# A minibinder against a Paenibacillus DUF1292 protein

The starting design is an 88-residue helical minibinder with a long C-terminal loop, set against an acidic DUF1292 domain-containing protein from Paenibacillus.

Target sequence: MKDYRLEDVQPIRVLRDAYGDELELEDGGRAAVFRIQAEFAVGGSRYAVLESERAKPDDEPAVFRIVPAGGGWELETIEDDEEWELVAELYDEMTVDFDGE

Starting design: GRRLTRRRYREILRERDREYYERIKKIVEELRERFGLSKQAERQLFYLILKLVVKEGEKYSRKEIEEYLEEMRKEDPFFDMPDWRIKQ

This is the structural model for those sequences.
């Protein structure tokens, strides 16, 4: 996995343009609504950081790969741990997440 | 307070107590298998526990980690959705 930096990140709006500020995930009659926290491209791939509408303040946001699917978009699990950690690290660097002390 | 990344939390705990770090990792993996968690859910639990342990300096038992998972599952249906897709 290449070592990308924050300067290699390009903000995008592919999910926001298609679905607005929220999107719904579904599975066999279950559904969950997520707010889009970030979308960006790096290294030829697109990624999303989503916060569940039911998230508690200390919960970690979800991180997925964005892929084209038919006339819209789909999210994929990032199976490779090294890829996931790189993407999560880039998002961590974009945000200010201090204890407030 | 200095901001820390998920990677940095991992590094700190591994250096502080590698045996405990590996125990947390094993516990979370076993919970993933037992409850059929998605990989994302497993990661969210792991880093929540890691962050708490590093910031508070406390160690959590298997039972306490399981209780955190049960609360997450109670509050958010996503943790029971292994085959999710975007609703088009």
């Amino acid at each position: 996995m290449k070592d990308y930096r924050l300067e290699d990140v390009q903000p995008i709006r592919v999910l926001r343009d298609a679905y607005g500020d929220e999107l719904e995930l579904e599975d066999g009659g279950r559904a969950a609504v997520f707010r889009i926290q970030a979308e960006f491209a790096v290294g030829g791939s697109r990624y999303a950081v989503l916060e569940s509408e039911r998230a508690k303040p200390d919960d970690e946001p979800a991180v997925f790969r964005i892929v084209p699917a038919g006339g819209g978009w789909e999210l994929e699990t990032i199976e490779d741990d090294e890829e996931w950690e790189l993407v999560a690290e880039l998002y961590d660097e974009m945000t200010v997440d201090f204890d407030g002390e | 307070g200095r901001r820390l990344t998920r990677r940095r939390y991992r590094e700190i705990l591994r250096e502080r107590d590698r045996e405990y770090y590996e125990r947390i990792k094993k516990i979370v993996e076993e919970l993933r298998e037992r409850f059929g968690l998605s990989k994302q859910a497993e990661r969210q639990l792991f880093y929540l526990i890691l962050k708490l342990v590093v910031k508070e300096g406390e160690k959590y038992s298997r039972k306490e980690i399981e209780e955190y998972l049960e609360e997450m599952r109670k509050e958010d249906p996503f943790f029971d959705m292994p085959d999710w897709r975007i609703k088009q």

The binder's first helix pairs Arg6 with target Glu60 and Asp92, and Arg10 with target Glu85. Its third helix lays Arg43 and Tyr47 against target Trp84. The C-terminal loop covers a hydrophobic sheet surface around target Leu25, Phe34 and Phe64, and forms backbone hydrogen bonds with target Glu24 and Glu26.

Structures and outcomes are computed, not measured: binding changes reflect how a structure prediction model rates each interface. Each mutant is built on, and compared with, the best design so far.

## The third helix and the C-terminal loop

R2M/R43P/E71Y is a poorer predicted binder. Proline in the third helix loses Arg43's salt bridge to target Asp81 and may distort the helix. In the fourth helix, Tyr71 gives up a salt bridge to target Lys56, and the whole binder shifts.

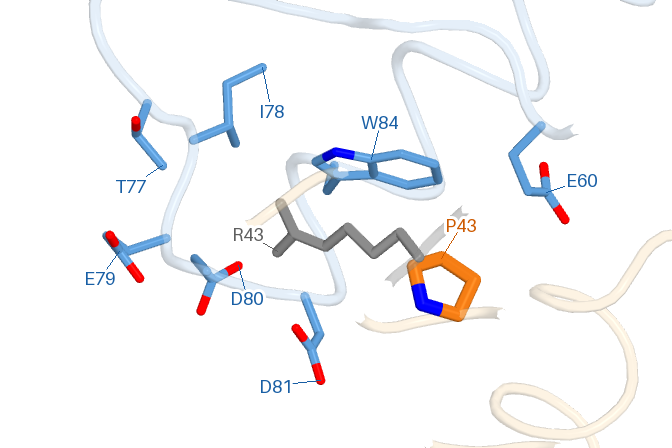
R43P near target Asp81 and Trp84, with the old side chain gray, the new one orange and target residues blue. The close-ups each come from a single predicted structure, whose polar contacts are dashed; the text follows the consensus of the predictions, so the two can differ.

With F78I/D83E/W84P, computed binding goes up sharply, and all three loop mutations are carried forward. Ile78 keeps contact with target Phe34 and Phe64, and Pro84 with target Leu25 and Phe64. Glu83 retains a backbone hydrogen bond to target Asp27 without the former close approach of like charges. Less repulsion and a stiffer, less bulky loop may both contribute.

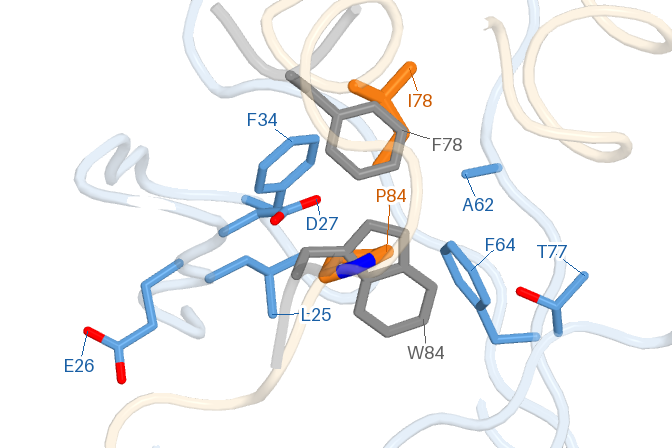
W84P and F78I beside target Leu25, Phe34 and Phe64.

R3W/D76H/R85A is expected to be a weaker binder. In the loop, Ala85 keeps the backbone bond to target Glu26 but loses arginine's packing and salt bridge with target Glu74, a possible cause. His76 now rests on target Asp59, while Trp3 only grazes the target.

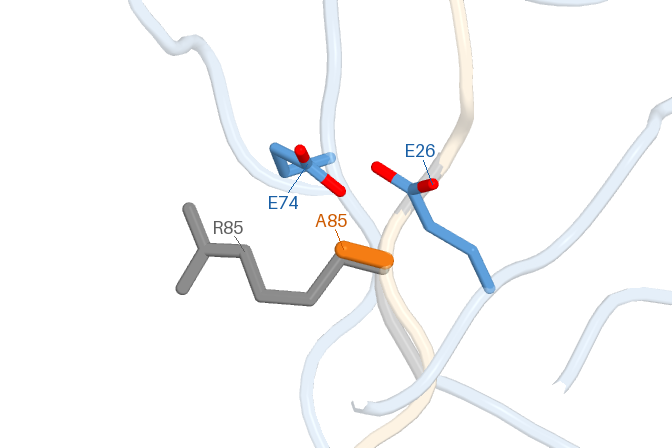
R85A with target Glu26 and Glu74.

Computed binding goes down steeply for Q44R/I86N. Ile86 fits among target Tyr19, Leu23 and Leu75, whereas polar asparagine finds no lasting contact. Arg44 gains salt bridges to target Glu51 and Asp59 in a shifted pose, so the loss of a hydrophobic anchor is a plausible explanation.

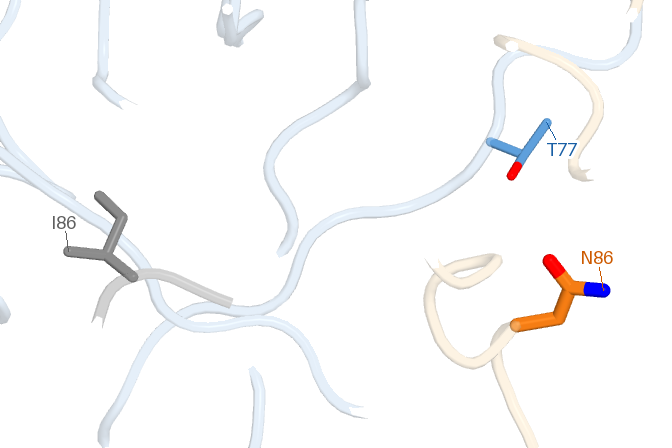
I86N near target Thr77, with the old binder overlaid on the new pose.

Q44L/M72K is a better predicted binder, and both mutations are kept. Leu44 gives up a hydrogen bond to the backbone of target Glu60 but still lies against it and target Ala62. From the fourth helix, Lys72 forms a salt bridge with target Asp59, and the binder's Arg2 now pairs with target Glu60 and Asp92. Better charge matching probably helps.

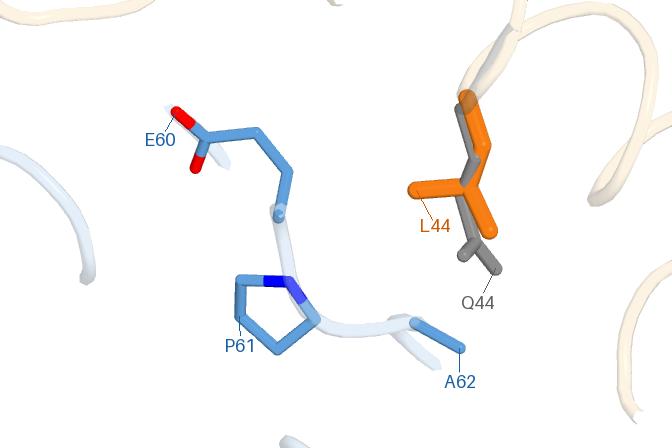
Q44L against target Glu60, Pro61 and Ala62.

## Around target Asp81

For R7K/Q40E/R43N, computed binding goes down. Lys7 still touches target Glu89, and Glu40 adds a hydrogen bond to target Trp84. The likelier cost is short, neutral Asn43, which loses the salt bridge to target Asp81 and the hydrogen bonds to the backbone of target Ile78 and Glu79.

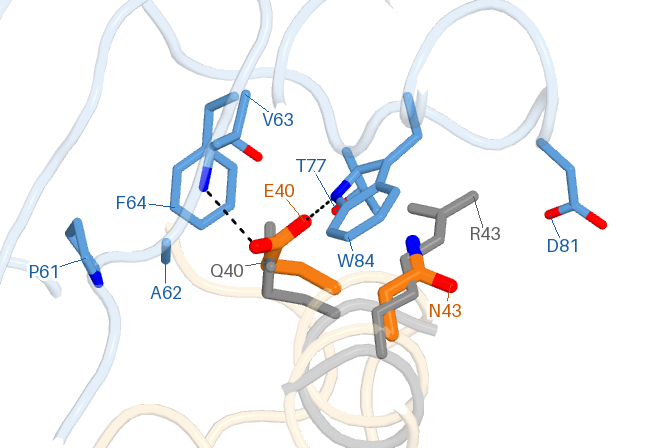
Q40E and R43N near target Val63, Asp81 and Trp84.

R43N/D80R is a much poorer predicted binder. Asn43 sheds the same bonds, while Arg80 in the loop brings positive charge close to target Arg30 and Arg54. Repulsion may deepen the loss, since even an acidic target has basic patches.

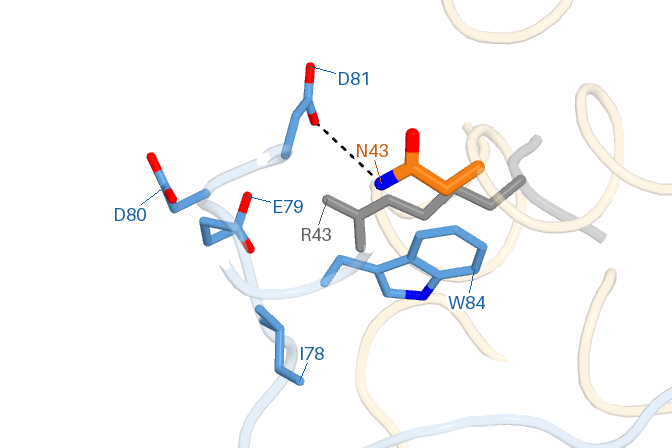
R43N with target Ile78, Glu79, Asp81 and Trp84.

## The sheet surface and the neighboring helix

D80N/R85I leaves computed binding about the same, and neither mutation is kept. Asn80 stays against target Arg30. Ile85 preserves both the backbone bond to target Glu26 and the packing on target Glu74, suggesting that this position can do without a positive charge.

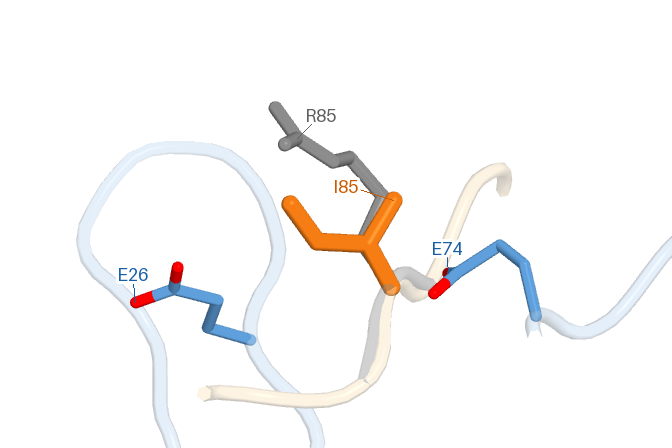
R85I beside target Glu26 and Glu74.

The mutant I78E/E83N is expected to be a weaker binder. Asn83 keeps the backbone bond to target Asp27. Glu78 gains a hydrogen bond to target Ser52 but leaves target Ala62 and Phe64, and a carboxylate probably suits this nonpolar surface poorly.

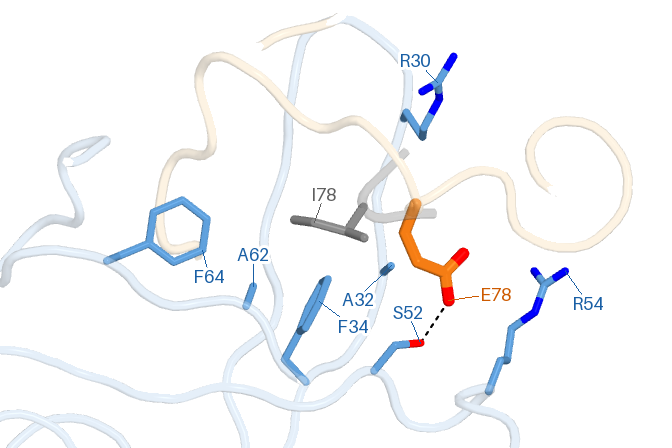
I78E among target Phe34, Ser52, Ala62 and Phe64.

Y47K/R85A sends computed binding far down. Tyr47 lies on target Trp84 and hydrogen-bonds to target Glu85; lysine turns instead to target Glu60 and Asp92. The binder's Arg2 loses those same partners, so the new salt bridges may merely displace existing ones. Ala85 also loses its packing on target Glu74.

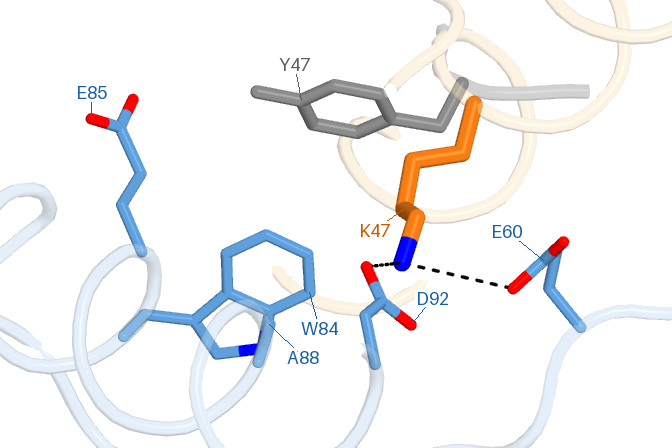
Y47K with target Glu60, Trp84, Glu85 and Asp92.

I78R/I86V is expected to be a much weaker binder. Arg78 reaches target Asp58, but abandons target Ala62 and Phe64 and approaches the like charge of target Arg54. The shorter Val86 no longer meets target Leu23 or Leu75. Thinner packing at both loop positions probably contributes.

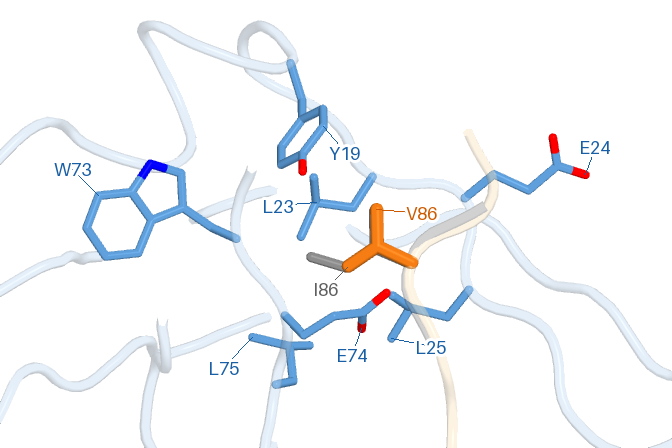
I86V near target Tyr19, Leu23 and Leu75.

## The chain ends and the acidic face

R2L/Q88E makes a poorer predicted binder. Leu2 loses arginine's salt bridges to target Glu60 and Asp92, along with hydrogen bonds to target Thr95 and Asp97. The binder's last residue has little contact before or after, which points to position 2.

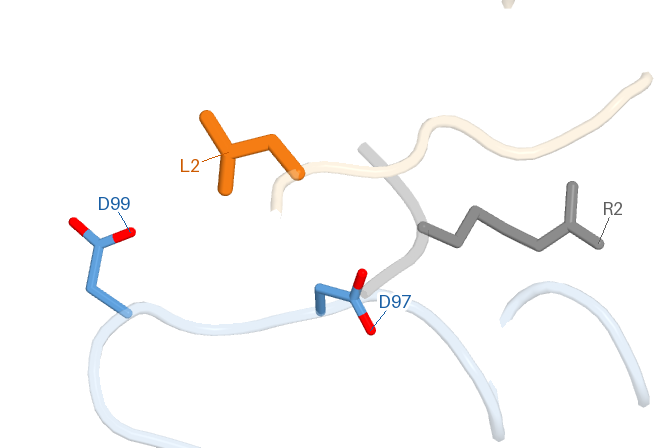
R2L near target Asp97 and Asp99, with the old binder overlaid on the new pose.

Computed binding goes down with R3H/Y47L/K87R. His3 picks up target Glu101, and Arg87 adds a salt bridge to target Glu26. Leu47, however, moves from target Trp84 and Glu85 to target Glu60, and losing tyrosine's ring and hydroxyl seems to outweigh the gains.

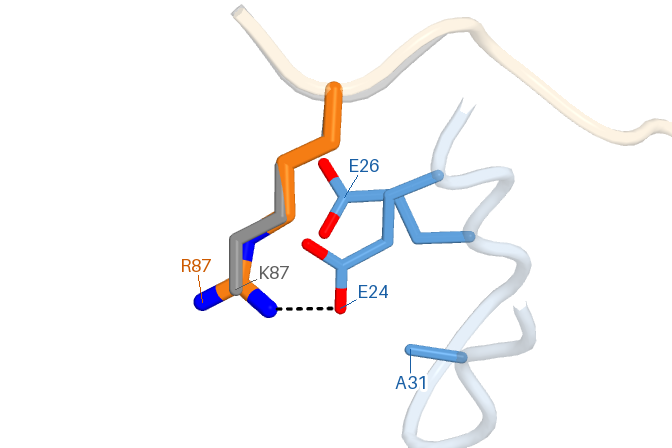
K87R beside target Glu24 and Glu26.

R6L/R10Q/R85H is a far poorer predicted binder. The first helix loses its salt bridges to target Glu60, Glu85 and Asp92, with Leu6 settling on target Trp84. His85 keeps its predecessor's contacts, so the missing helix charges are the likelier cause.

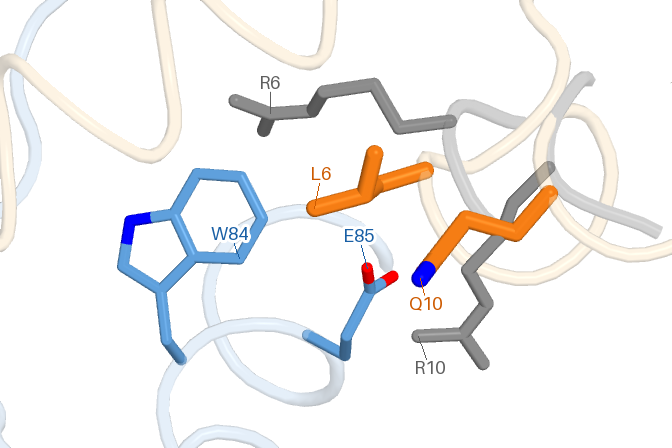
R6L and R10Q near target Trp84 and Glu85, with the old binder overlaid on the new pose.

For K39T/R43S/E83P, computed binding goes down sharply. Beforehand, Lys39 and Arg43 hold the target segment from Ile78 to Asp81, and the backbone of Glu83 bonds to target Asp27. The mutant cannot be placed reliably, so there are no new contacts to explain the result.

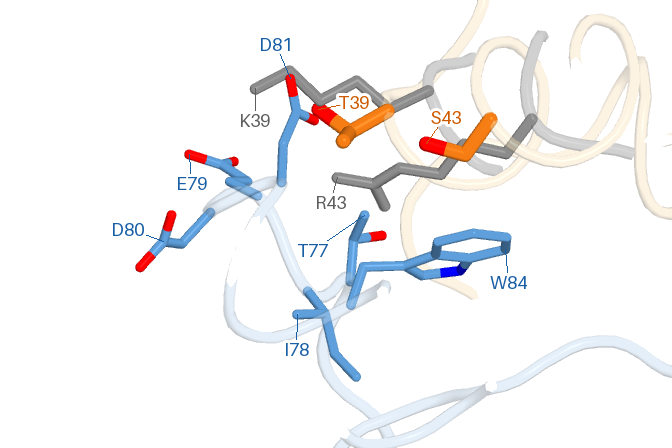
R43S and K39T with target Ile78, Glu79 and Asp81.

R2M/Y47L is expected to be a far weaker binder. Met2 retains only packing on target Val96, and Leu47 again leaves target Trp84 and Glu85. The binder's Thr5 also lets go of target Glu89. Nonpolar replacements appear unable to sustain this polar network.

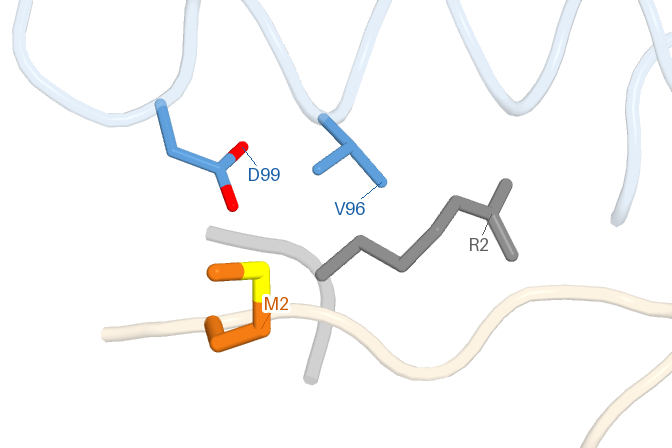
R2M near target Val96 and Asp99, with the old binder overlaid on the new pose.

## Hydrophobic contacts and their charged borders

With R7K/R10K/I86L, computed binding is essentially unchanged, and the best design so far stands. Lys7 still touches target Glu89, and Lys10 keeps the salt bridge to target Glu85. Leu86 holds isoleucine's contacts and adds target Leu25. Preserving charge and hydrophobic bulk seems sufficient here.

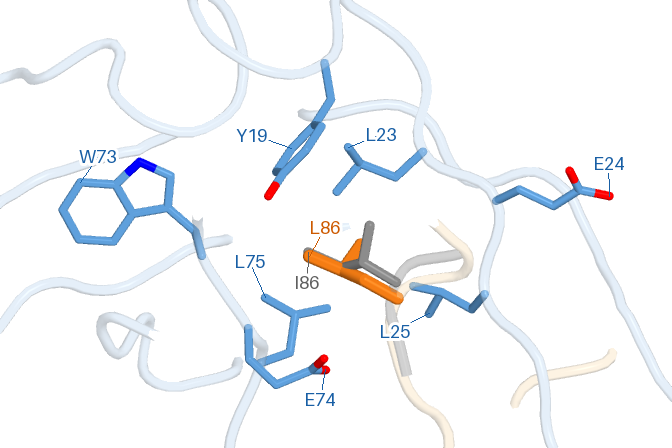
I86L among target Tyr19, Leu23, Leu25 and Leu75.

L44F/K72Y/P84M is a much poorer predicted binder. Phe44 loses contact with target Ala62, Tyr72 loses the salt bridge to target Asp59, and Met84 exchanges target Phe64 for target Phe34. Added bulk, lost charge and a looser loop could each be responsible.

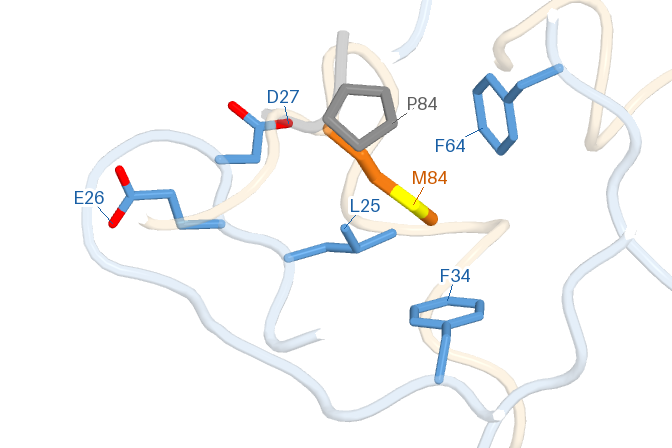
P84M with target Leu25, Phe34 and Phe64.

R6M/R43Y/Y47H brings computed binding down. Met6 forfeits the salt bridges to target Glu60 and Asp92, and His47 leaves target Trp84. Tyr43 still rests on that tryptophan and hydrogen-bonds to target Glu79 and Asp81, which may limit the damage.

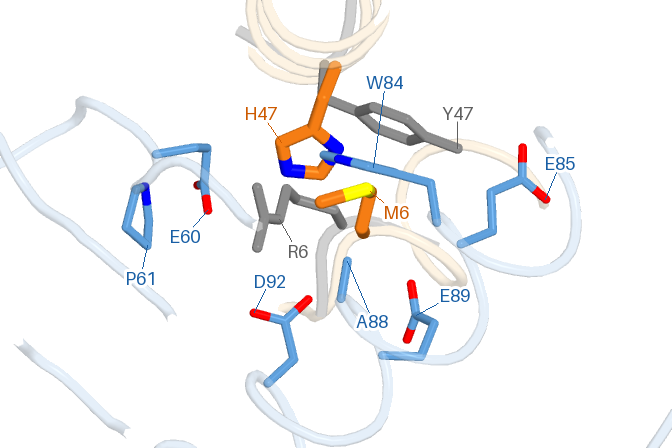
R6M and Y47H near target Glu60, Trp84 and Asp92.

## The whole interface

The best design overall carries Q44L/M72K/F78I/D83E/W84P. It is a far better predicted binder than the start, with a confidently modelled interface.

Final design: GRRLTRRRYREILRERDREYYERIKKIVEELRERFGLSKQAERLLFYLILKLVVKEGEKYSRKEIEEYLEEKRKEDPIFDMPEPRIKQ

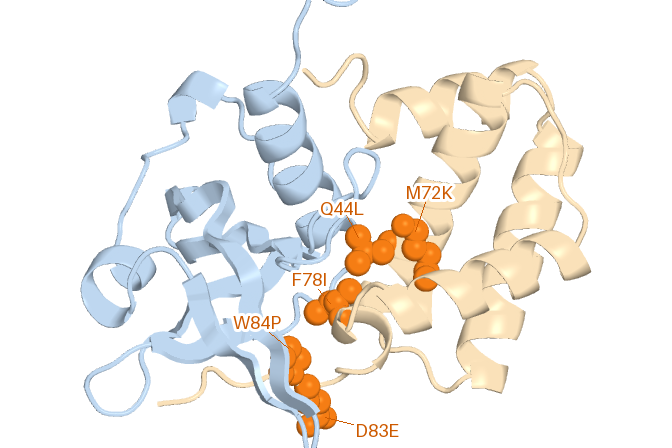
The final complex, with the target pale blue, the binder pale orange and the side chains that differ from the start as orange spheres.

Because every mutant combines mutations, preferences at single positions are inferences. Toward the target's acidic face, the predictions favor positive side chains at binder positions 2, 6, 10 and 72, with lysine apparently as acceptable as arginine at 10. On the third helix, they favor Arg43 reaching target Asp81, Tyr47 lying on target Trp84, and a moderately sized leucine at 44.

Over the sheet, the predictions favor compact nonpolar residues: Ile78, Pro84, and isoleucine or leucine at 86. Binder positions 83, 85 and 87 keep their backbone hydrogen bonds through several side-chain changes. The changes to avoid are charge at 78, a small or polar residue at 86, proline or a short side chain at 43, loss of Tyr47 or the N-terminal salt bridges, and positive charge beside target Arg30 and Arg54.